The target was a DUF2794 domain-containing protein: MSDVLSFDDHPPARPVLANRPGRDLATIFFDRRELRLILDIYGYMVARGEWRDYAIGQHRDSCTFAVFRRTADGALYRIRKEPALANRQGAYSVVSASGQVLKRGRELAQVLKVFDKKRLRVVD

The starting antibody Fv (chains H: and L:, each numbered sequentially, with target residues left unprefixed) was: VH: QVQLVQSGAEVKKPGASVKVSCKASGYTFTSYDINWVRQAPGQGLEWMGDILTRFDLPQYDKKFQGRVTMTRDTSISTAYMELSRLRSDDTAVYYCAREKLYGKLLRGMDVWGQGTTVTVSS VL: DIQMTQSPSFLSASVGDRVTITCRASQGINKYLAWYQQKPEKAPKRLIYAASFLSSGVPSRFSGSGSGTEFTLTISSLQPEDFATYYCQQNYDDSYTFGQGTKLEIK

Predicted complex (target, then binder):
Amino acid sequence: MSDVLSFDDHPPARPVLANRPGRDLATIFFDRRELRLILDIYGYMVARGEWRDYAIGQHRDSCTFAVFRRTADGALYRIRKEPALANRQGAYSVVSASGQVLKRGRELAQVLKVFDKKRLRVVD
Amino acid sequence: QVQLVQSGAEVKKPGASVKVSCKASGYTFTSYDINWVRQAPGQGLEWMGDILTRFDLPQYDKKFQGRVTMTRDTSISTAYMELSRLRSDDTAVYYCAREKLYGKLLRGMDVWGQGTTVTVSS
Amino acid sequence: DIQMTQSPSFLSASVGDRVTITCRASQGINKYLAWYQQKPEKAPKRLIYAASFLSSGVPSRFSGSGSGTEFTLTISSLQPEDFATYYCQQNYDDSYTFGQGTKLEIK
């Protein structure tokens, strides 16, 4: 059976997922398909021991899925959705700890391939 | 002991709604998504949709879009499926089933509820 | 909108027989396929996940194989408790689909 450790061992303290009272609170969030893509990579990287925790940030213009090894070290990467850029450079990007955009594009699945070289090699 | 326990049988008239509950025990509720599958008498299994319990984010099969709502309450480890504007061909056994949240190789519904019979008749 | 077609729809066999049920997908689904067993008036039970991995507690006489569009479930020596209906199910895309089922009855 898989040596995949639980994604649940360290759920983030609280993603800010605002469907709270107040209709003028803009909420950009990942849709269902986007979350499945992100969670597939997240689960794989957790199984490798590379990522231990995540947090979701929602902003007026964007949302991010930030991944951590240790919370005190800050985010290793941010997977970012910026809808305003959808028809320009692309809505999706992966940003490093230093703030460098490692990959941007219009299709999340393609942008997430930046992590392919970091994937755990399939054990036998 | 991992278990999904569903609410009891329902008899409804056409045009009504039904809400079926699915209470989980013996595991961390938000570590698994909840799928809903139905089976009409003498027929096969039909996937209706699922809900990402951690994110409160459902997805519905096109056939049920606009008539089904899937929700959950993490404080009592319970998922719900509500089907509206019932028709006689909605008569079926409705199952909830859990599926691991992550890892594509671990997909598949490993624990099922006992089923809830919903009968729609005039 | 991936269609899953099982063959045969109905199968009559004797205890001790080797039984093979096939499942075809309308497009490639890699290995993202599960097999379920359902007995009358019971919930389905998962037998196989990821095309070939045996679920916990499932007897070793059950095996699964295939990838892409063609999949098989094999029961190497049929037992009395194996008479049931079997379903394949793709979990490759966001909208899951089941095959129509294969009813396995005693000859």
């Amino acid at each position: 059976m898989s040596d995949v450790l639980s994604f649940d061992d360290h759920p983030p303290a609280r993603p800010v997922l605002a469907n709270r009272p107040g209709r003028d609170l803009a909420t950009i969030f990942f849709d269902r398909r986007e979350l499945r893509l992100i969670l597939d990579i997240y689960g794989y990287m957790v199984a490798r021991g590379e990522w231990r925790d995540y947090a979701i940030g929602q902003h007026r213009d964007s949302c991010t899925f930030a991944v951590f090894r240790r919370t005190a070290d800050g985010a290793l990467y941010r997977i970012r959705k910026e809808p305003a850029l959808a028809n320009r450079q692309g809505a999706y990007s992966v940003v490093s700890a230093s703030g460098q955009v490692l990959k941007r594009g219009r299709e999340l699945a393609q942008v997430l391939k930046v992590f392919d070289k970091k994937r755990l090699r399939v054990v036998d | 002991q991992v278990q999904l326990v569903q609410s009891g049988a329902e008899v409804k008239k056409p045009g009504a709604s039904v809400k079926v509950s699915c209470k989980a025990s013996g595991y961390t509720f938000t570590s698994y998504d909840i799928n809903w599958v139905r089976q009409a008498p003498g027929q096969g299994l039909e996937w209706m949709g699922d809900i990402l319990t951690r994110f409160d984010l459902p997805q519905y099969d096109k056939k049920f879009q606009g008539r089904v709502t899937m929700t959950r309450d993490t404080s009592i480890s319970t998922a719900y499926m509500e089907l509206s504007r019932l028709r006689s061909d909605d008569t079926a056994v409705y199952y909830c089933a859990r599926e691991k949240l992550y890892g594509k190789l671990l997909r598949g519904m490993d624990v099922w509820g006992q089923g809830t019979t919903v009968t729609v008749s005039s | 909108d991936i269609q899953m077609t099982q063959s045969p729809s109905f199968l009559s066999a004797s205890v001790g027989d080797r039984v093979t049920i096939t499942c075809r997908a309308s497009q490639g689904i890699n290995k993202y396929l599960a097999w379920y067993q359902q007995k009358p008036e019971k919930a389905p039970k998962r037998l196989i996940y990821a095309a070939s991995f045996l679920s916990s507690g499932v007897p070793s006489r059950f095996s699964g194989s295939g990838s892409g569009t063609e999949f098989t479930l094999t029961i190497s020596s049929l037992q009395p408790e194996d008479f049931a209906t079997y379903y394949c199910q793709q979990n490759y895309d966001d909208s899951y689909t089941f095959g129509q089922g294969t009813k396995l009855e005693i000859k």

All structures and effects described here came from computational prediction, and none was confirmed by experiment.

## Mutant 1: H:F55Y

Versus the starting design, the H:F55Y mutant was predicted to be a far weaker binder. H:F55, in CDR-H2, had nestled among the target's L35, L39, Y54 and I56, a largely hydrophobic patch. Tyrosine adds only a hydroxyl, which may have been costly to fit and bury there, but the mutant could not be placed reliably enough to check. The starting design remained the current lead.

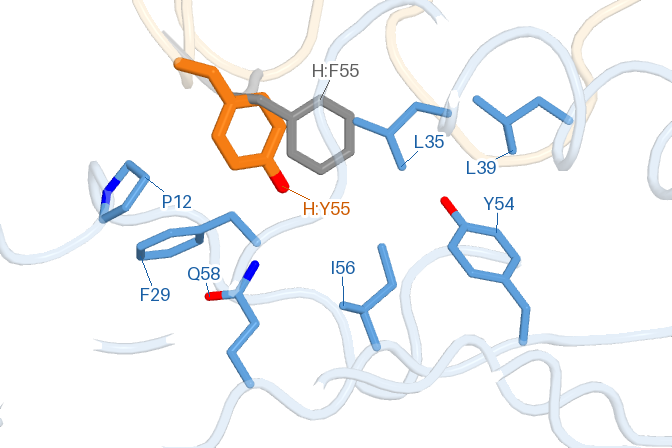
H:F55Y beside target L35, L39, Y54 and I56, with the old side chain in gray, the new one in orange and target residues in blue. Dashes in these pictures mark polar contacts in a single prediction; the text goes by what most predictions agree on, which may be fewer bonds.

## Mutant 2: H:R107G

H:R107G weakened predicted affinity and was dropped. This CDR-H3 arginine had formed a salt bridge with D40 while sitting close to the like-charged R36. Glycine removes both the attraction and the repulsion, and also loosens the backbone. The mutant gave no dependable structure, but the result suggested that the arginine was worth more than it cost.

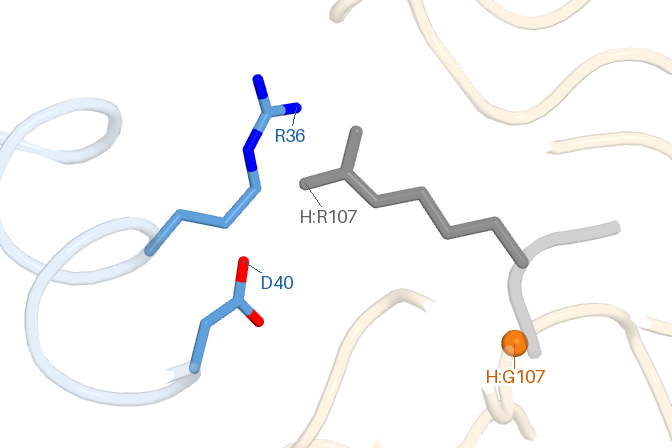
H:R107G with target R36 and D40.

## Mutant 3: H:R54K

Carrying H:R54K, the modelled complex appeared about as stable as the current lead, which stayed in place. The CDR-H2 arginine had rested against the target's F7, whereas the lysine, in a shifted pose, hydrogen-bonded to the target's Y54. The positive charge was preserved, and one contact seemingly made up for the other.

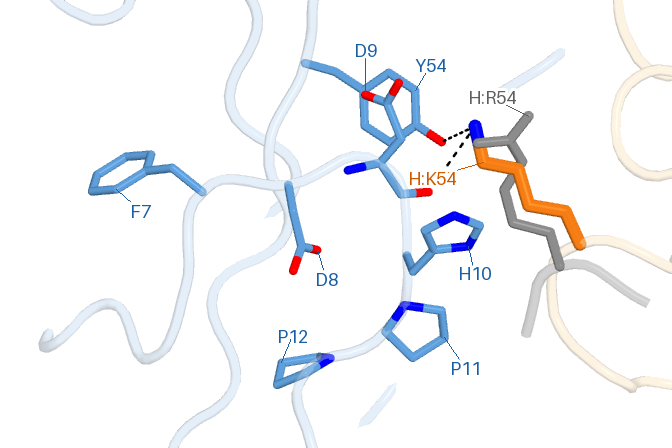
H:R54K with target residues F7 through P12 and Y54.

## Mutant 4: H:L52M

Against the current lead, H:L52M was predicted to be the stronger binder, and it became the new lead. Leucine at this CDR-H2 position had contacted only R32, while methionine lay against R32, L35 and R36. Its longer, unbranched side chain probably followed the helix surface better, since even arginines offer a nonpolar stem to pack against.

The binder also resettled. H:R54 picked up P15, H:F55 reached F29 and H:L106 met F7, while H:L57 lost L35, so the benefit may have extended beyond the methionine's own contacts.

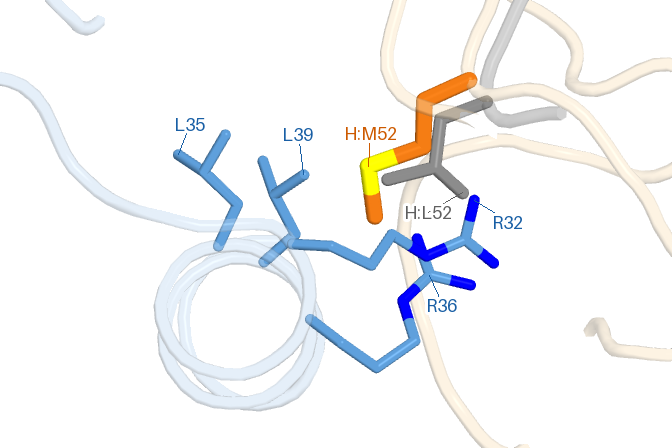
H:L52M with target R32, L35, R36 and L39.

## Mutant 5: L:F53R

L:F53R improved predicted affinity and was carried forward alongside H:L52M. The CDR-L2 phenylalanine had only grazed S2, and the arginine found no consistent partner. The pose moved, undoing the contacts of H:R54 with P15 and H:L106 with F7. Arginine generally suits an exposed site better than phenylalanine does, but the contacts did not explain this gain.

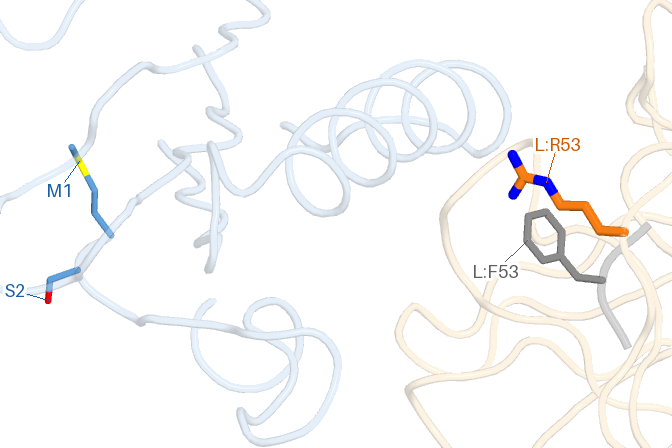
L:F53R with target M1 and S2.

## Mutant 6: H:F55Y

With H:F55Y introduced into the updated lead, the modelled complex appeared far less stable, and the substitution was discarded. Phenylalanine had contacted F29, L35, Y54 and I56. In an altered pose, tyrosine leaned on L35 and L39 and hydrogen-bonded to Y54, giving up F29 and I56. The new bond apparently could not repay the loss of a snug nonpolar fit, and the hydroxyl had now been costly in two backgrounds.

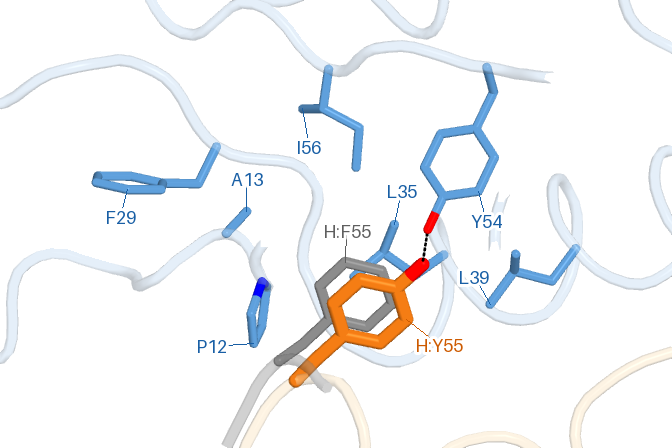
H:F55Y with target F29, L35, L39, Y54 and I56.

## Mutant 7: H:G103A

Compared with the current lead, H:G103A was expected to bind more weakly, so the glycine stayed. This CDR-H3 residue had brushed L39 and G43, whereas alanine made no lasting contact and the binder shifted. Those faint contacts offered little explanation, though the loop's backbone preferences may have changed.

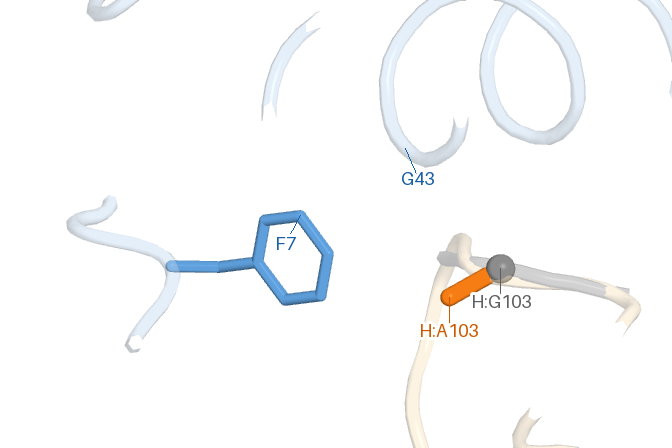
H:G103A with target F7 and G43.

## Mutant 8: H:D50Y

H:D50Y sharply weakened predicted affinity and was not kept. In the current lead, this CDR-H2 aspartate formed salt bridges with both R32 and R36. The mutant's binding geometry was too uncertain to interpret. Losing the negative charge beside two arginines was a likely cause, although this substitution alone could not separate charge from added bulk.

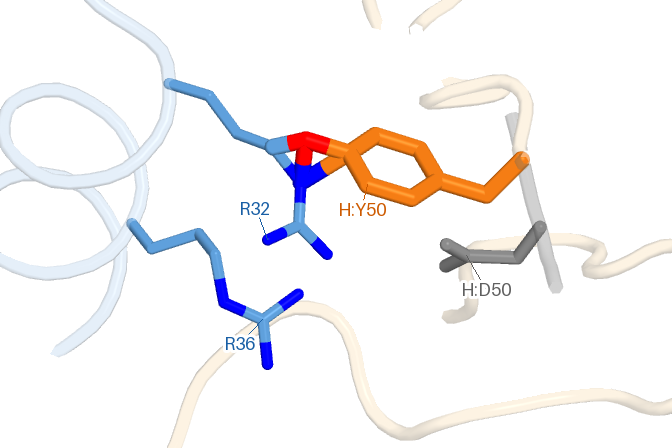
H:D50Y with target R32 and R36.

## Mutant 9: H:G103Y

Carrying H:G103Y, the complex was computed to be roughly as stable as the current lead, and the substitution was not adopted. Where glycine had skimmed L39 and G43, tyrosine lay against F7, G43 and Y44. The pose changed, and the neighbouring H:Y102 lost its contact with G43. Given the alanine result, one reading was that replacing glycine carried a cost, which the ring's new packing could offset and a methyl group could not.

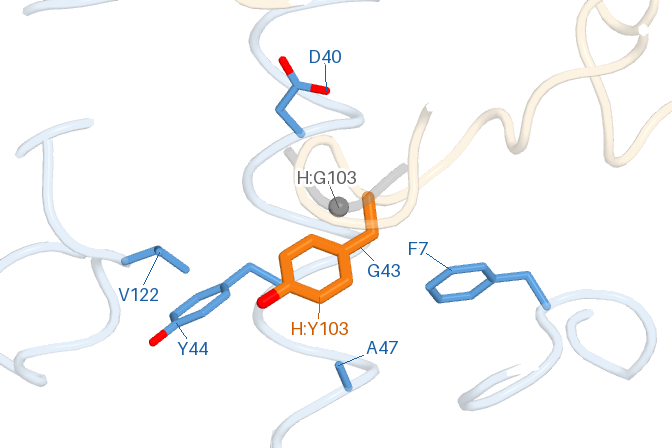
H:G103Y with target F7, D40, G43 and Y44.

## Mutant 10: H:F55E

Versus the current lead, H:F55E was predicted to be a much weaker binder and was set aside. Glutamate touched and hydrogen-bonded to Y54 but lost the phenylalanine's contacts with F29, L35 and I56. Next door, H:R54 gained a salt bridge to D53, along with packing against the target's Y54 and a hydrogen bond to its backbone. These additions apparently fell well short of compensating for a charge placed where a hydrophobic ring had been.

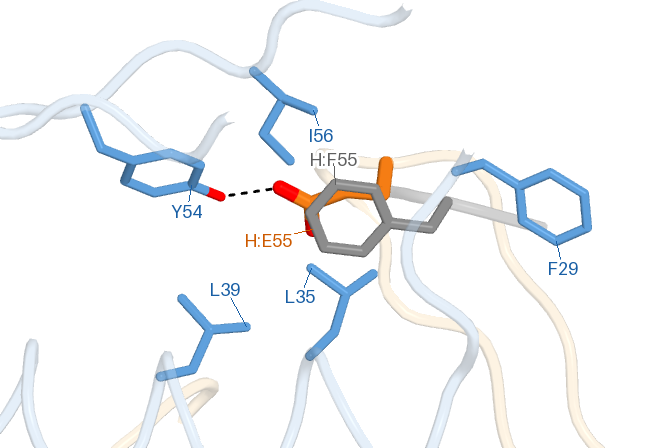
H:F55E with target F29, L35, L39, Y54 and I56.

## Mutant 11: H:R54F

H:R54F lowered computed affinity, leaving the lead unchanged. Arginine had made only glancing contact with the target's P11, P12 and Y54, and phenylalanine merely brushed Y54. As the binder moved, H:F55 lost F29. Since lysine had been tolerated earlier, this site seemed to prefer a flexible, positive side chain, and the rigid ring may have disturbed its neighbour's seating.

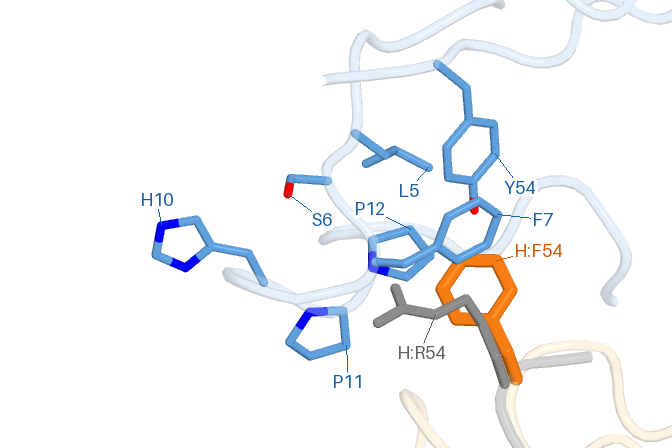
H:R54F with target F7, P11, P12 and Y54.

## Mutant 12: H:D50N

With H:D50N, the modelled complex looked far less stable than the current lead, so the aspartate was retained. The salt bridges to R32 and R36 gave way to a hydrogen bond with R32. In the shifted pose, H:Q59 also hydrogen-bonded to R32, and H:F55 came away from F29. Asparagine is nearly the same size as aspartate, so this result and H:D50Y together pointed to the negative charge as the important feature.

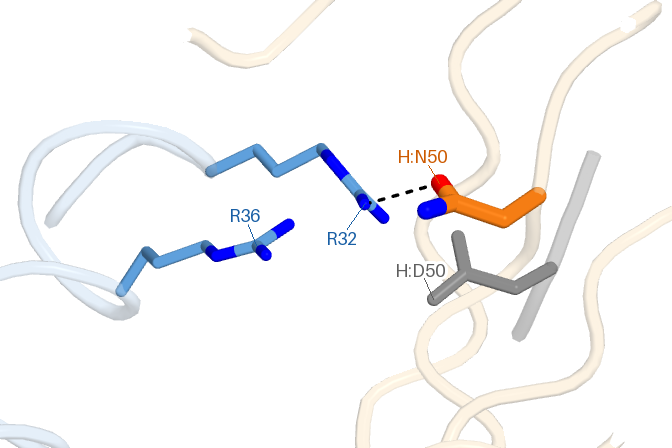
H:D50N with target R32 and R36.

## Mutant 13: H:K100F

Relative to the current lead, H:K100F was predicted to bind more strongly, and it took over as lead. The CDR-H3 lysine had scarcely reached D8, and phenylalanine had no persistent target contact of its own. However, the complex rearranged so that H:Y102 left G43 and both packed against and hydrogen-bonded to the target's Y54. The benefit was plausibly indirect, arising from how the loop sat on the target.

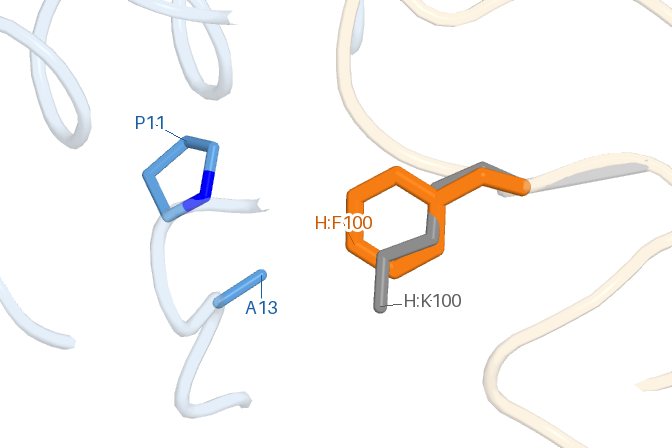
H:K100F with target P11 and A13, the old binder overlaid on the new pose.

## Mutant 14: H:L105N

H:L105N left predicted affinity essentially as it was and was not carried forward. The CDR-H3 leucine had no regular partner on the target, and asparagine only just reached Y44 after a shift in pose. A side chain so little involved could presumably be either nonpolar or polar.

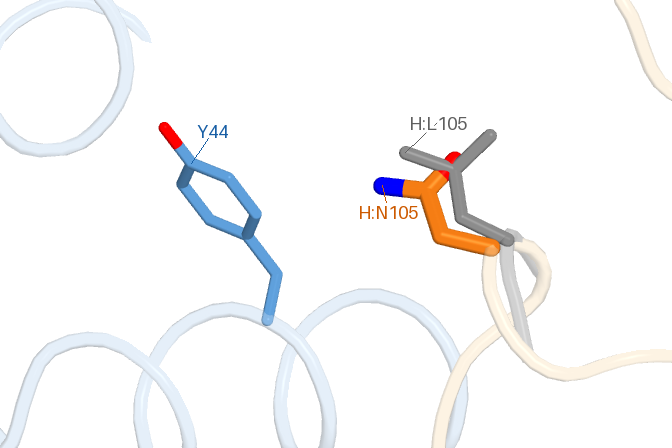
H:L105N with target Y44, the old binder overlaid on the new pose.

## The final design and what the predictions favored

The best-ranked design was mutant 13, which combined H:L52M, L:F53R and H:K100F. Its interface was modelled with confidence, and it was predicted to bind far better than the starting design.

Its sequence was: VH: QVQLVQSGAEVKKPGASVKVSCKASGYTFTSYDINWVRQAPGQGLEWMGDIMTRFDLPQYDKKFQGRVTMTRDTSISTAYMELSRLRSDDTAVYYCAREFLYGKLLRGMDVWGQGTTVTVSS VL: DIQMTQSPSFLSASVGDRVTITCRASQGINKYLAWYQQKPEKAPKRLIYAASRLSSGVPSRFSGSGSGTEFTLTISSLQPEDFATYYCQQNYDDSYTFGQGTKLEIK

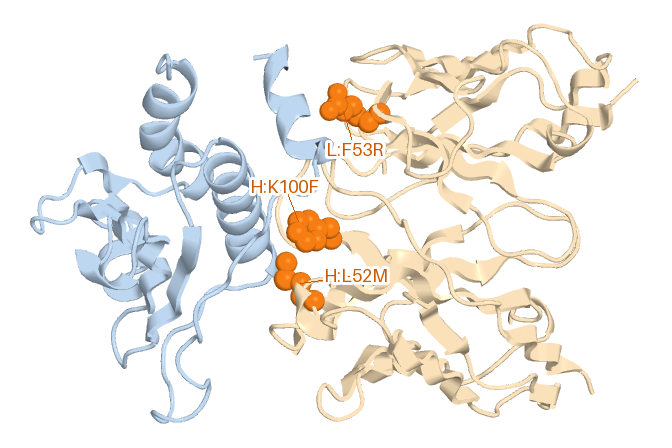
The whole final complex, with the target in pale blue, the binder in pale orange and the side chains changed by H:L52M, L:F53R and H:K100F as orange spheres.

Above all, the predictions favored a negative charge at H:50, facing the target's R32 and R36, and a nonpolar aromatic ring at H:55, against F29, L35 and I56. Alongside these, flexible methionine at H:52 suited the helix better than leucine did. In the final model H:D50 paired with R32 and H:D33 with R36, while H:L57 and H:Q59 also lay against R32, though the last three binder positions were never varied.

In CDR-H3, the predictions favored keeping H:R107 opposite D40 and placing phenylalanine at H:100, with H:Y102 settling against L39, Y42 and Y54. They also preferred arginine to phenylalanine at L:53, for no evident structural reason, and a long, positive side chain at H:54. There was more latitude at H:105, and H:103 accepted glycine or tyrosine.

The changes to avoid were removing the charge at H:50 and adding a hydroxyl or a carboxylate at H:55, followed by glycine at H:107, phenylalanine at H:54 and alanine at H:103. At H:50 and H:55, new hydrogen bonds did not make up for lost charge pairing or hydrophobic fit in predicted binding.